User: The target is a transthyretin-like family protein from Strongyloidea.

Target sequence: MFFTILLAGILITFRTTDAGEGTVNVNGCVYCKGRALKNVTVKMYDVDNFIDAFMGKATTDSEGCFFVNGTATDMRDDIDPVINFYHTCDMNIDYGKCLLKSRFFLDSAKTVNTPHPVNFTQIEVTSLPTEKDCVH

Starting minibinder: SEEKQRRLEELGQEYRALRKRVNREMYEIQQAHAQAVANGDGDPNDLAKKYGEKAQKLSEKMDAKLDAIIAEYMEVAAQ

Backbone model:
Amino acid sequence: MFFTILLAGILITFRTTDAGEGTVNVNGCVYCKGRALKNVTVKMYDVDNFIDAFMGKATTDSEGCFFVNGTATDMRDDIDPVINFYHTCDMNIDYGKCLLKSRFFLDSAKTVNTPHPVNFTQIEVTSLPTEKDCVH
Amino acid sequence: SEEKQRRLEELGQEYRALRKRVNREMYEIQQAHAQAVANGDGDPNDLAKKYGEKAQKLSEKMDAKLDAIIAEYMEVAAQ
Repeated sequence: MFFTILLAGILITFRTTDAGEGTVNVNGCVYCKGRALKNVTVKMYDVDNFIDAFMGKATTDSEGCFFVNGTATDMRDDIDPVINFYHTCDMNIDYGKCLLKSRFFLDSAKTVNTPHPVNFTQIEVTSLPTEKDCVH
Repeated sequence: SEEKQRRLEELGQEYRALRKRVNREMYEIQQAHAQAVANGDGDPNDLAKKYGEKAQKLSEKMDAKLDAIIAEYMEVAAQ
């Protein structure tokens, strides 16, 4: 019976662990009203109940494009990836450290553990949920 | 207690289910916007405003629900 419990425990443990691990690879290009946003900080997180888990970061190039990747594990469920962009699109006054944080949401069923990077070549930050962020 | 742990697990599952639905609906708004731009379905600035308003309304509606689940989770956990 101990070995049978171990086999059942192994199956349960493998299913839980396997179901919770996810890797995301994204190519994208970021715009403000059609203008490419260079030097934008890009951070990807797995959204959690209390604290988002960091997955990876990138910075947009001179054409506003980036590649970001990361892996996260959730013991209870599949990961819920989101990408944050930290930018100054349409900011009238900048007091140094504060930026706008725009969130680009990913459907885990279509973007996690894909065989090739997913591509989002026309990300317009003025169409994304946005808030002021002084920590980034 | 066993009842406390069961309630905490229920609340955690409710939060994650709602989060997944919000994420998927937001993703769909984002893809619909990208498709409308690609199709030339209007002025790009008008499309950005239209889909930005859709995303903002969804965010406002769902934030209250997500916050309520977290508040109850924290209250039960402190018992």

Advisor: All structures and binding effects discussed here are predicted by computation, not measured in a laboratory.

User: What's the binding verdict on the first step, Y15Q/Y27E in the binder?

Advisor: Unfavorable: predicted binding is weaker. In the starting design's first helix, Y15 rests against target N49, and Y27 against target L106, D107, K110 and F120. The variant cannot be placed reliably on the target. Losing two rings and putting an acid near target D107 could both hurt, but their effects can't be separated.

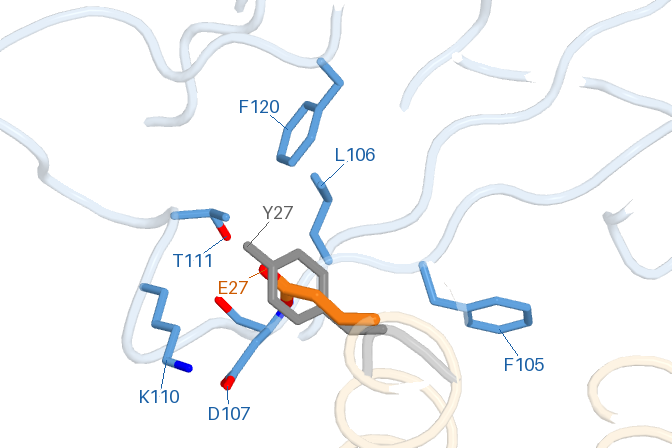
Y27E is overlaid on the earlier design's pose near target L106, D107, K110 and F120, with the old side chain gray, the new one orange and target residues blue. Dashes in these pictures mark polar contacts in a single prediction; the description keeps to bonds found in a majority of the models.

User: Does N45D sacrifice binding strength?

Advisor: Yes, predicted strength drops, so the starting design remains the incumbent, the best so far. N45, in the binder's second helix, only grazes target K33. Aspartate could in principle attract that lysine, but the variant has no dependable binding geometry, and the loss goes unexplained.

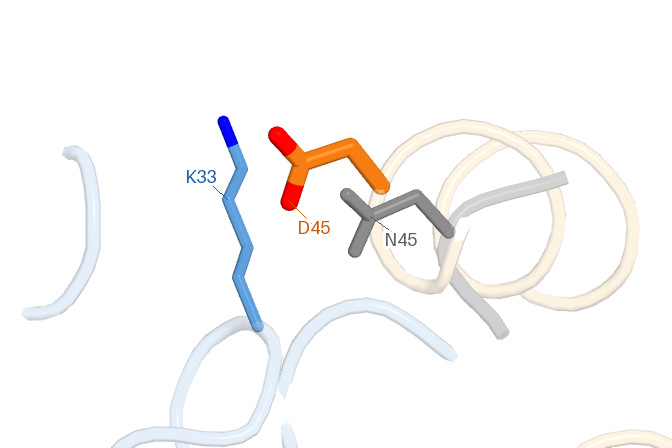
N45D is shown beside target K33.

User: What happens to affinity with N45D/Q56M?

Advisor: Predicted affinity rises sharply, and this becomes the incumbent. D45 still only grazes target K33. Further along the second helix, Q56 skimmed target P129 and T130, whereas M56 settles against P129. Binder R19 and N23 also gain hydrogen bonds to the target backbone at V47 and P81, respectively. Since N45D alone does worse, Q56M makes the difference here, perhaps by fitting a flexible, nonpolar chain against the proline ring.

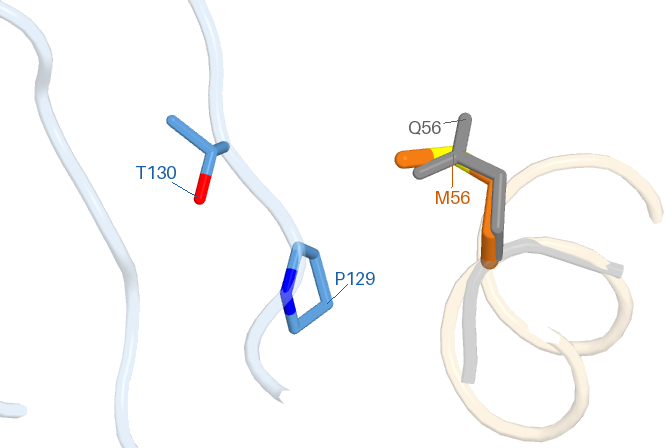
Q56M is shown with target P129 and T130.

User: Where does V22I/D63N land relative to the incumbent?

Advisor: Far below it in the predictions. V22, in the first helix, brushes target F105, while I22 has no lasting contact. Neither residue at second-helix position 63 holds one either. Binder Y27 gains contact with target K110, but the two new backbone hydrogen bonds vanish and binder Y15 leaves target D48. Neither swap can be blamed individually.

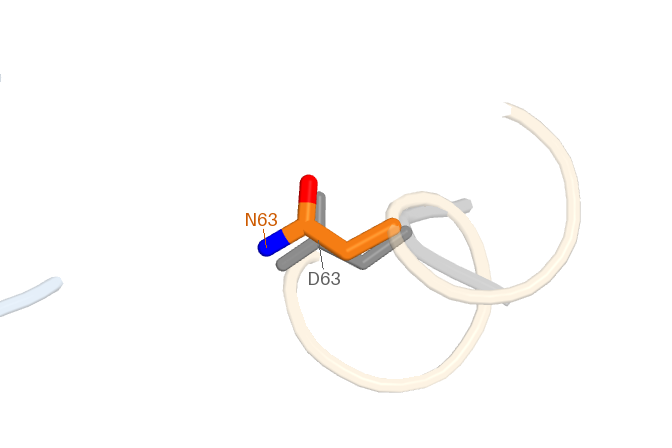
D63N is shown with no target residue near enough to draw.

User: What's the verdict on Y27R?

Advisor: Unfavorable: computed binding is much weaker. Arginine keeps tyrosine's contacts with target L106 and D107 and adds F105, but loses F120. Binder R19 and K20 gain salt bridges to target D52 and D48, while other contacts go, including binder N23's hydrogen bond to target P81. A charged chain is probably a poor substitute for a ring beside target F120.

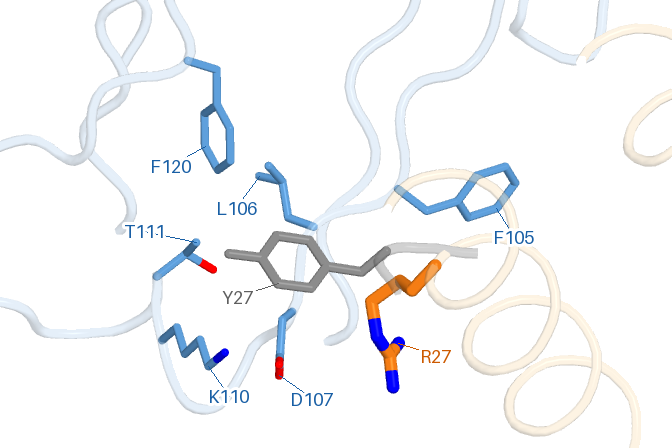
Y27R is shown among target F105, L106, D107 and F120.

User: Does S1D cost any binding strength?

Advisor: Yes, the predicted cost is large. Neither serine nor aspartate at the binder's N-terminus steadily touches the target. Binder K20 gains a hydrogen bond to the target backbone at D78, R19 loses its bond to target V47, and Y15 loses contact with target D48. The contacts don't explain how this swap causes that.

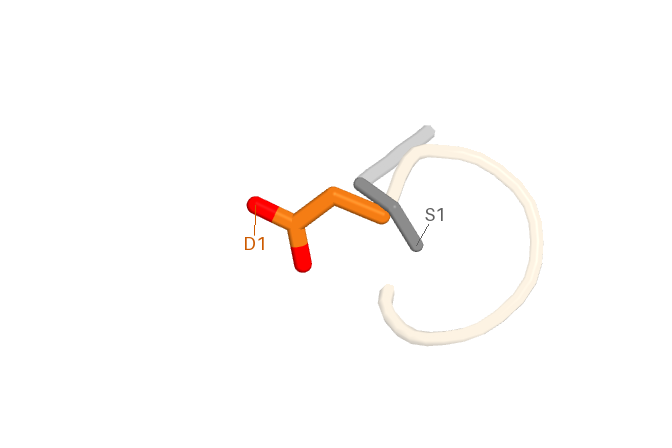
S1D is shown with no target residue in drawing range.

User: What happens to affinity when K20N is introduced?

Advisor: Modelled affinity falls steeply. K20, in the first helix, forms salt bridges with D77 and D80 in an acidic target loop. No trustworthy complex emerges with asparagine, which is neutral and shorter, so losing that charge pairing is the likely cause.

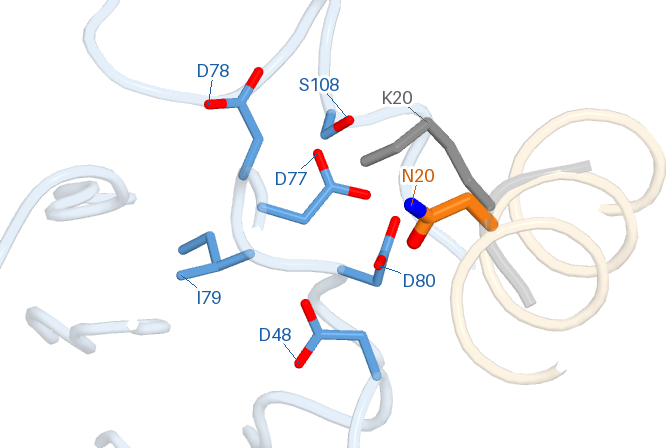
K20N is overlaid on the earlier design's pose near target D77, D78 and D80.

User: Where does Q30I/H33Y land?

Advisor: Far below the incumbent in predicted binding. In the first helix, Q30 lies against target F104, F105 and L128 and hydrogen-bonds to the F105 backbone, while H33 hydrogen-bonds to target S127. The variant's placement is uncertain. Isoleucine's side chain cannot make glutamine's bond, though this step doesn't isolate either swap.

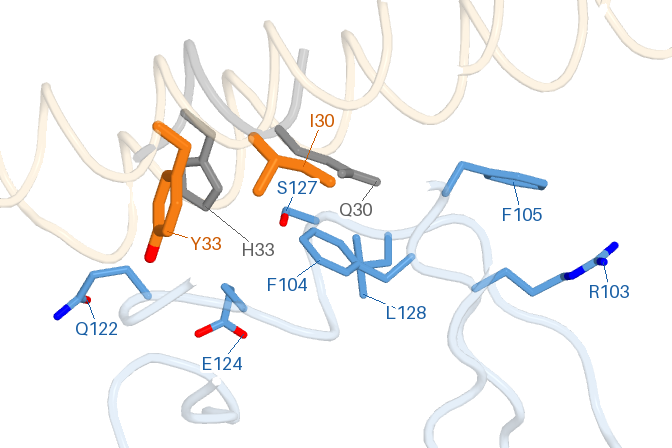
Q30I/H33Y is shown with target F104, F105, S127 and L128.

User: What's the binding verdict on R16M?

Advisor: Unfavorable: much weaker binding is expected. R16, in the first helix, lies against target D48 and R76. Methionine removes a positive charge close to target R76, yet the variant finds no convincing fit. Arginine may do more good in this largely acidic region than the repulsion does harm.

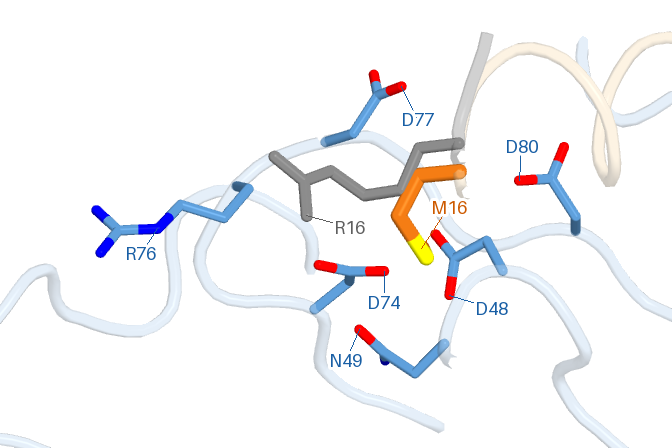
R16M is overlaid on the earlier design's pose near target D48, R76 and D77.

User: Does E9R/R16M sacrifice strength?

Advisor: Yes, a great deal of predicted strength. E9, early in the first helix, forms a salt bridge with target R76. This step makes those charges alike and also removes binder R16 from beside target D48. The new contacts are unresolved, and because R16M already does badly alone, E9R's share is unclear.

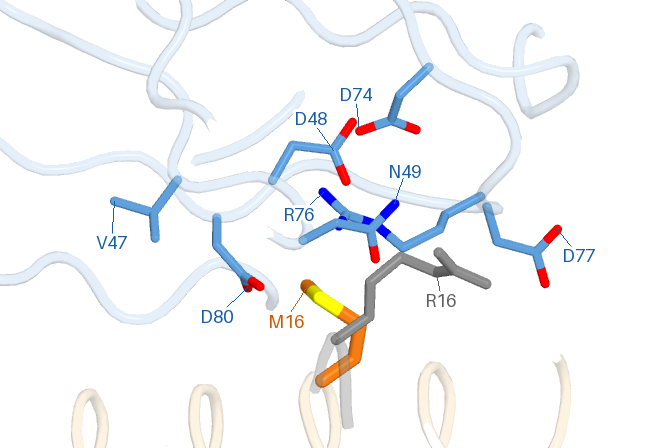
R16M, from the double swap, is shown near target D48, R76 and D77.

User: What happens to affinity with E9Q alone?

Advisor: Computed affinity falls a long way, with no reliable bound arrangement. Glutamine is about the size of glutamate but lacks its charge, which suggests that the salt bridge to target R76 matters.

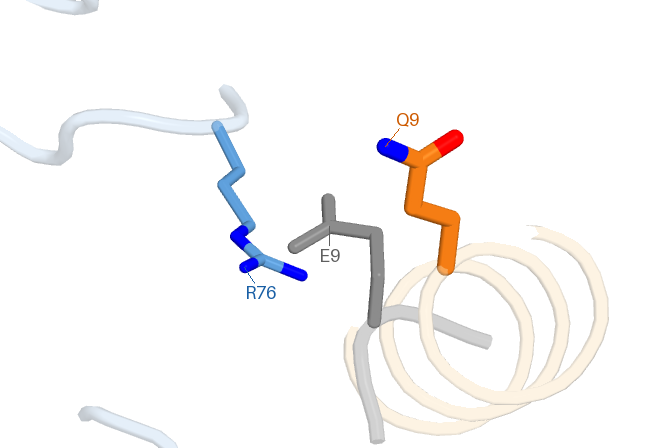
E9Q is shown beside target R76.

User: Where does Q31V stand against the incumbent?

Advisor: Far below it, as modelled. Q31, in the first helix, makes only glancing contact with target F120, and the variant cannot be positioned with confidence. So light a contact doesn't explain the drop, although valine's low preference for helices might contribute.

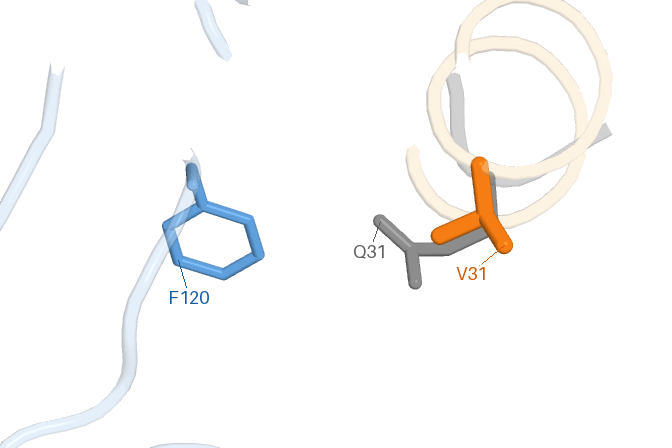
Q31V is shown beside target F120.

User: What's the verdict on L11F?

Advisor: Unfavorable: predicted binding weakens. Neither residue at this first-helix position keeps contact with the target. Binder K20 gains a hydrogen bond to the target backbone at D78, while R19 loses its bond to target V47. The bulkier ring may shift the helix, but no direct cause is evident.

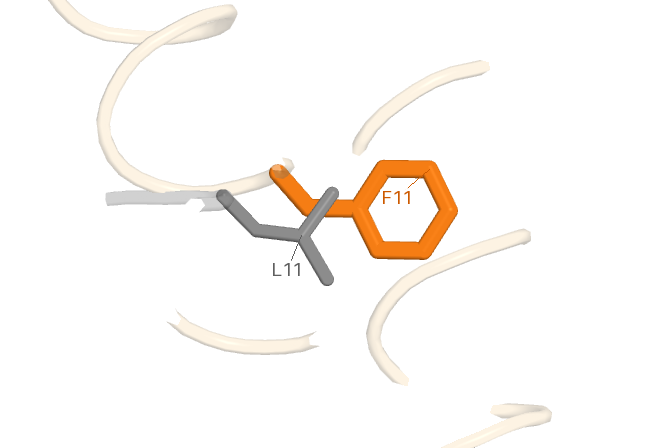
L11F is shown with no target residue close enough to include.

User: Does Y27F sacrifice binding strength?

Advisor: No, predicted strength improves, and the swap joins the incumbent. Phenylalanine keeps tyrosine's contacts with target L106, D107 and F120 and adds K110 and T111. Binder V22 and N23 also settle against target F105. Considering how arginine fares, this patch seems to favor an aromatic ring, which may fit more closely without the hydroxyl.

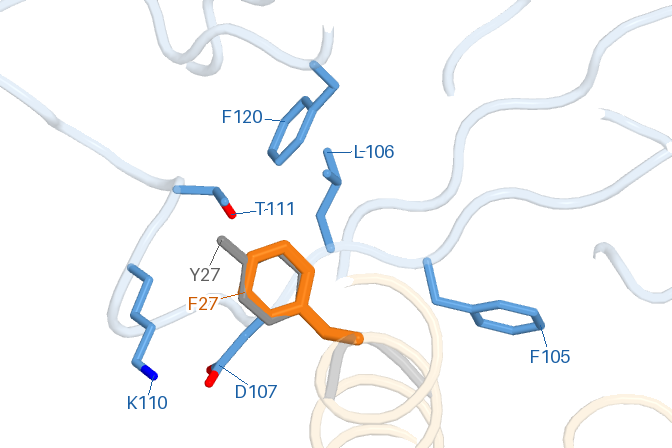
Y27F is shown among target L106, D107, K110, T111 and F120.

User: What happens to affinity when L58K is added?

Advisor: Predicted affinity rises, and L58K is carried forward. Neither residue at this second-helix position steadily engages the target. Binder M56 gains contact with target T130, while binder S59 loses a hydrogen bond to target R103. Lysine may suit a solvent-facing position better, but the contacts don't clearly explain the gain.

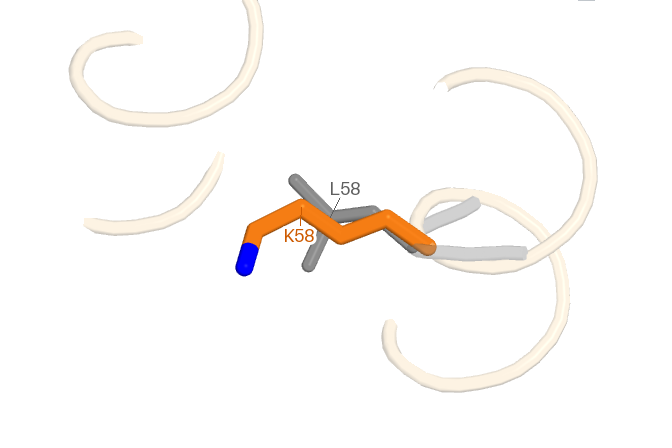
L58K is shown with no target residue near enough to draw.

User: Where does H33Y/M56Q land?

Advisor: On par in the predictions, so the incumbent stays. Y33 keeps histidine's contacts with target E124 and S127 but loses the S127 hydrogen bond. Q56 still lies against target P129 and trades packing with T130 for a hydrogen bond to its backbone. The swaps may each be neutral or may cancel. Either way, glutamine can also cover the proline in this setting.

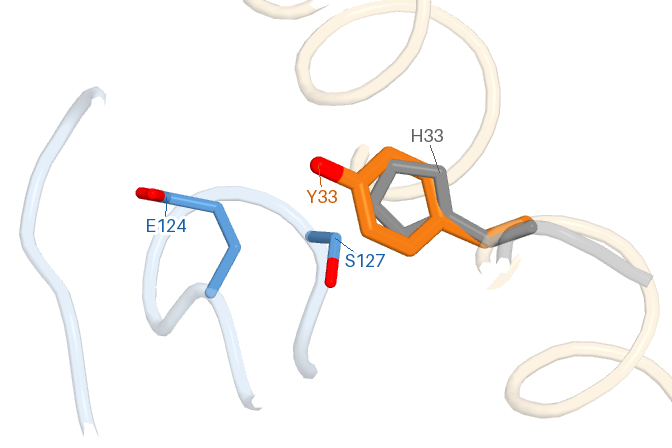
H33Y is shown with target E124 and S127.

User: What's the binding verdict on I70Y?

Advisor: Indifferent: no real change is predicted, and the incumbent keeps I70. Both side chains reach from the second helix to target F50. That loop residue seems to accept either an aliphatic or an aromatic partner.

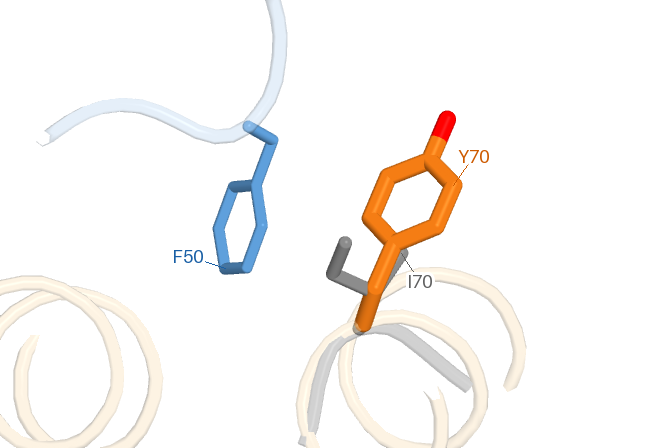
I70Y is shown beside target F50.

User: Does M26F give up any strength?

Advisor: Yes, the computed loss is large. Both residues reach from the first helix to target F105 and P129. Nearby, binder F27 gains contact with target F104, and Q30 with target Q122 and I123. Further away, binder Y15 loses target D48 and F50, and R16 also loses D48. The rigid ring may tilt the helix away from that loop.

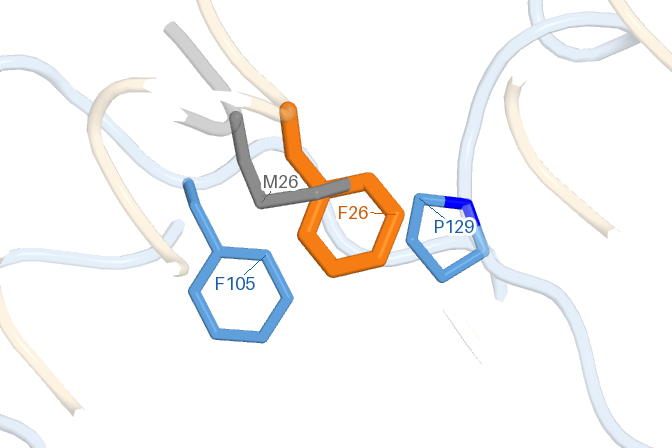
M26F is shown with target F105 and P129.

User: What happens to affinity with A55V?

Advisor: Predicted affinity drops sharply. A55, in the second helix, sits against target P129, and the valine variant has no well-defined placement. There may be too little room for a branched side chain.

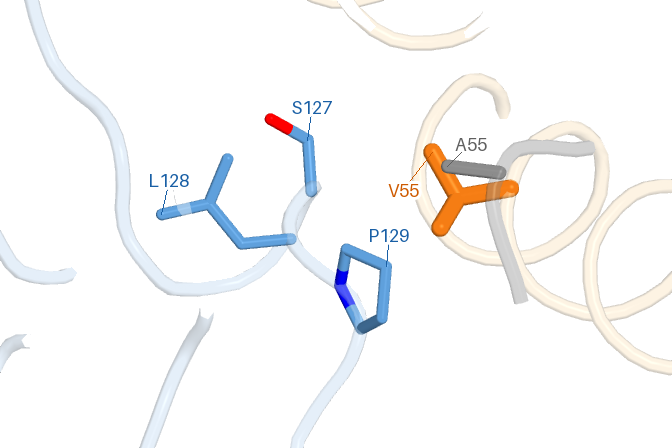
A55V is shown near target S127, L128 and P129.

User: Which design comes out best overall?

Advisor: The one carrying Y27F/N45D/Q56M/L58K. It is predicted to bind far better than the start, with a confidently modelled interface.

Its sequence: SEEKQRRLEELGQEYRALRKRVNREMFEIQQAHAQAVANGDGDPDDLAKKYGEKAMKKSEKMDAKLDAIIAEYMEVAAQ

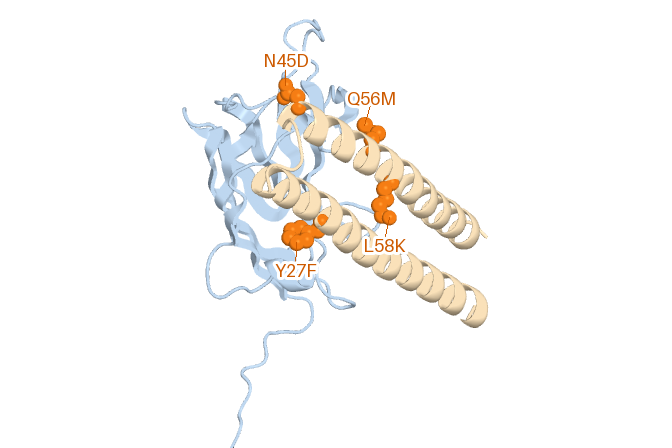
The whole final complex is shown with the target pale blue, the binder pale orange and the side chains that differ from the start as orange spheres.

User: What does this target want from a binder?

Advisor: The predictions favor a closely fitted nonpolar center. That means phenylalanine at binder position 27 against target L106 and F120, flexible methionine at 26 against target F105 and P129, and small alanine at 55. Methionine at 56 also covers target P129, though glutamine does as well when paired with H33Y. Binder R19, N23 and Q30 add hydrogen bonds to the target backbone.

Along the target's charged loops, the predictions favor binder E9 opposite target R76, K20 opposite target D80, and R16 beside target D48. Binder Y15, I70 and Y73 gather around target F50, with tyrosine also tolerated at 70.

They argue against removing the charges at binder positions 9, 16 and 20, putting a charge at 27, or adding bulk at 26 or 55. Positions with little or no target contact also need care, since swaps there can move predicted binding in either direction.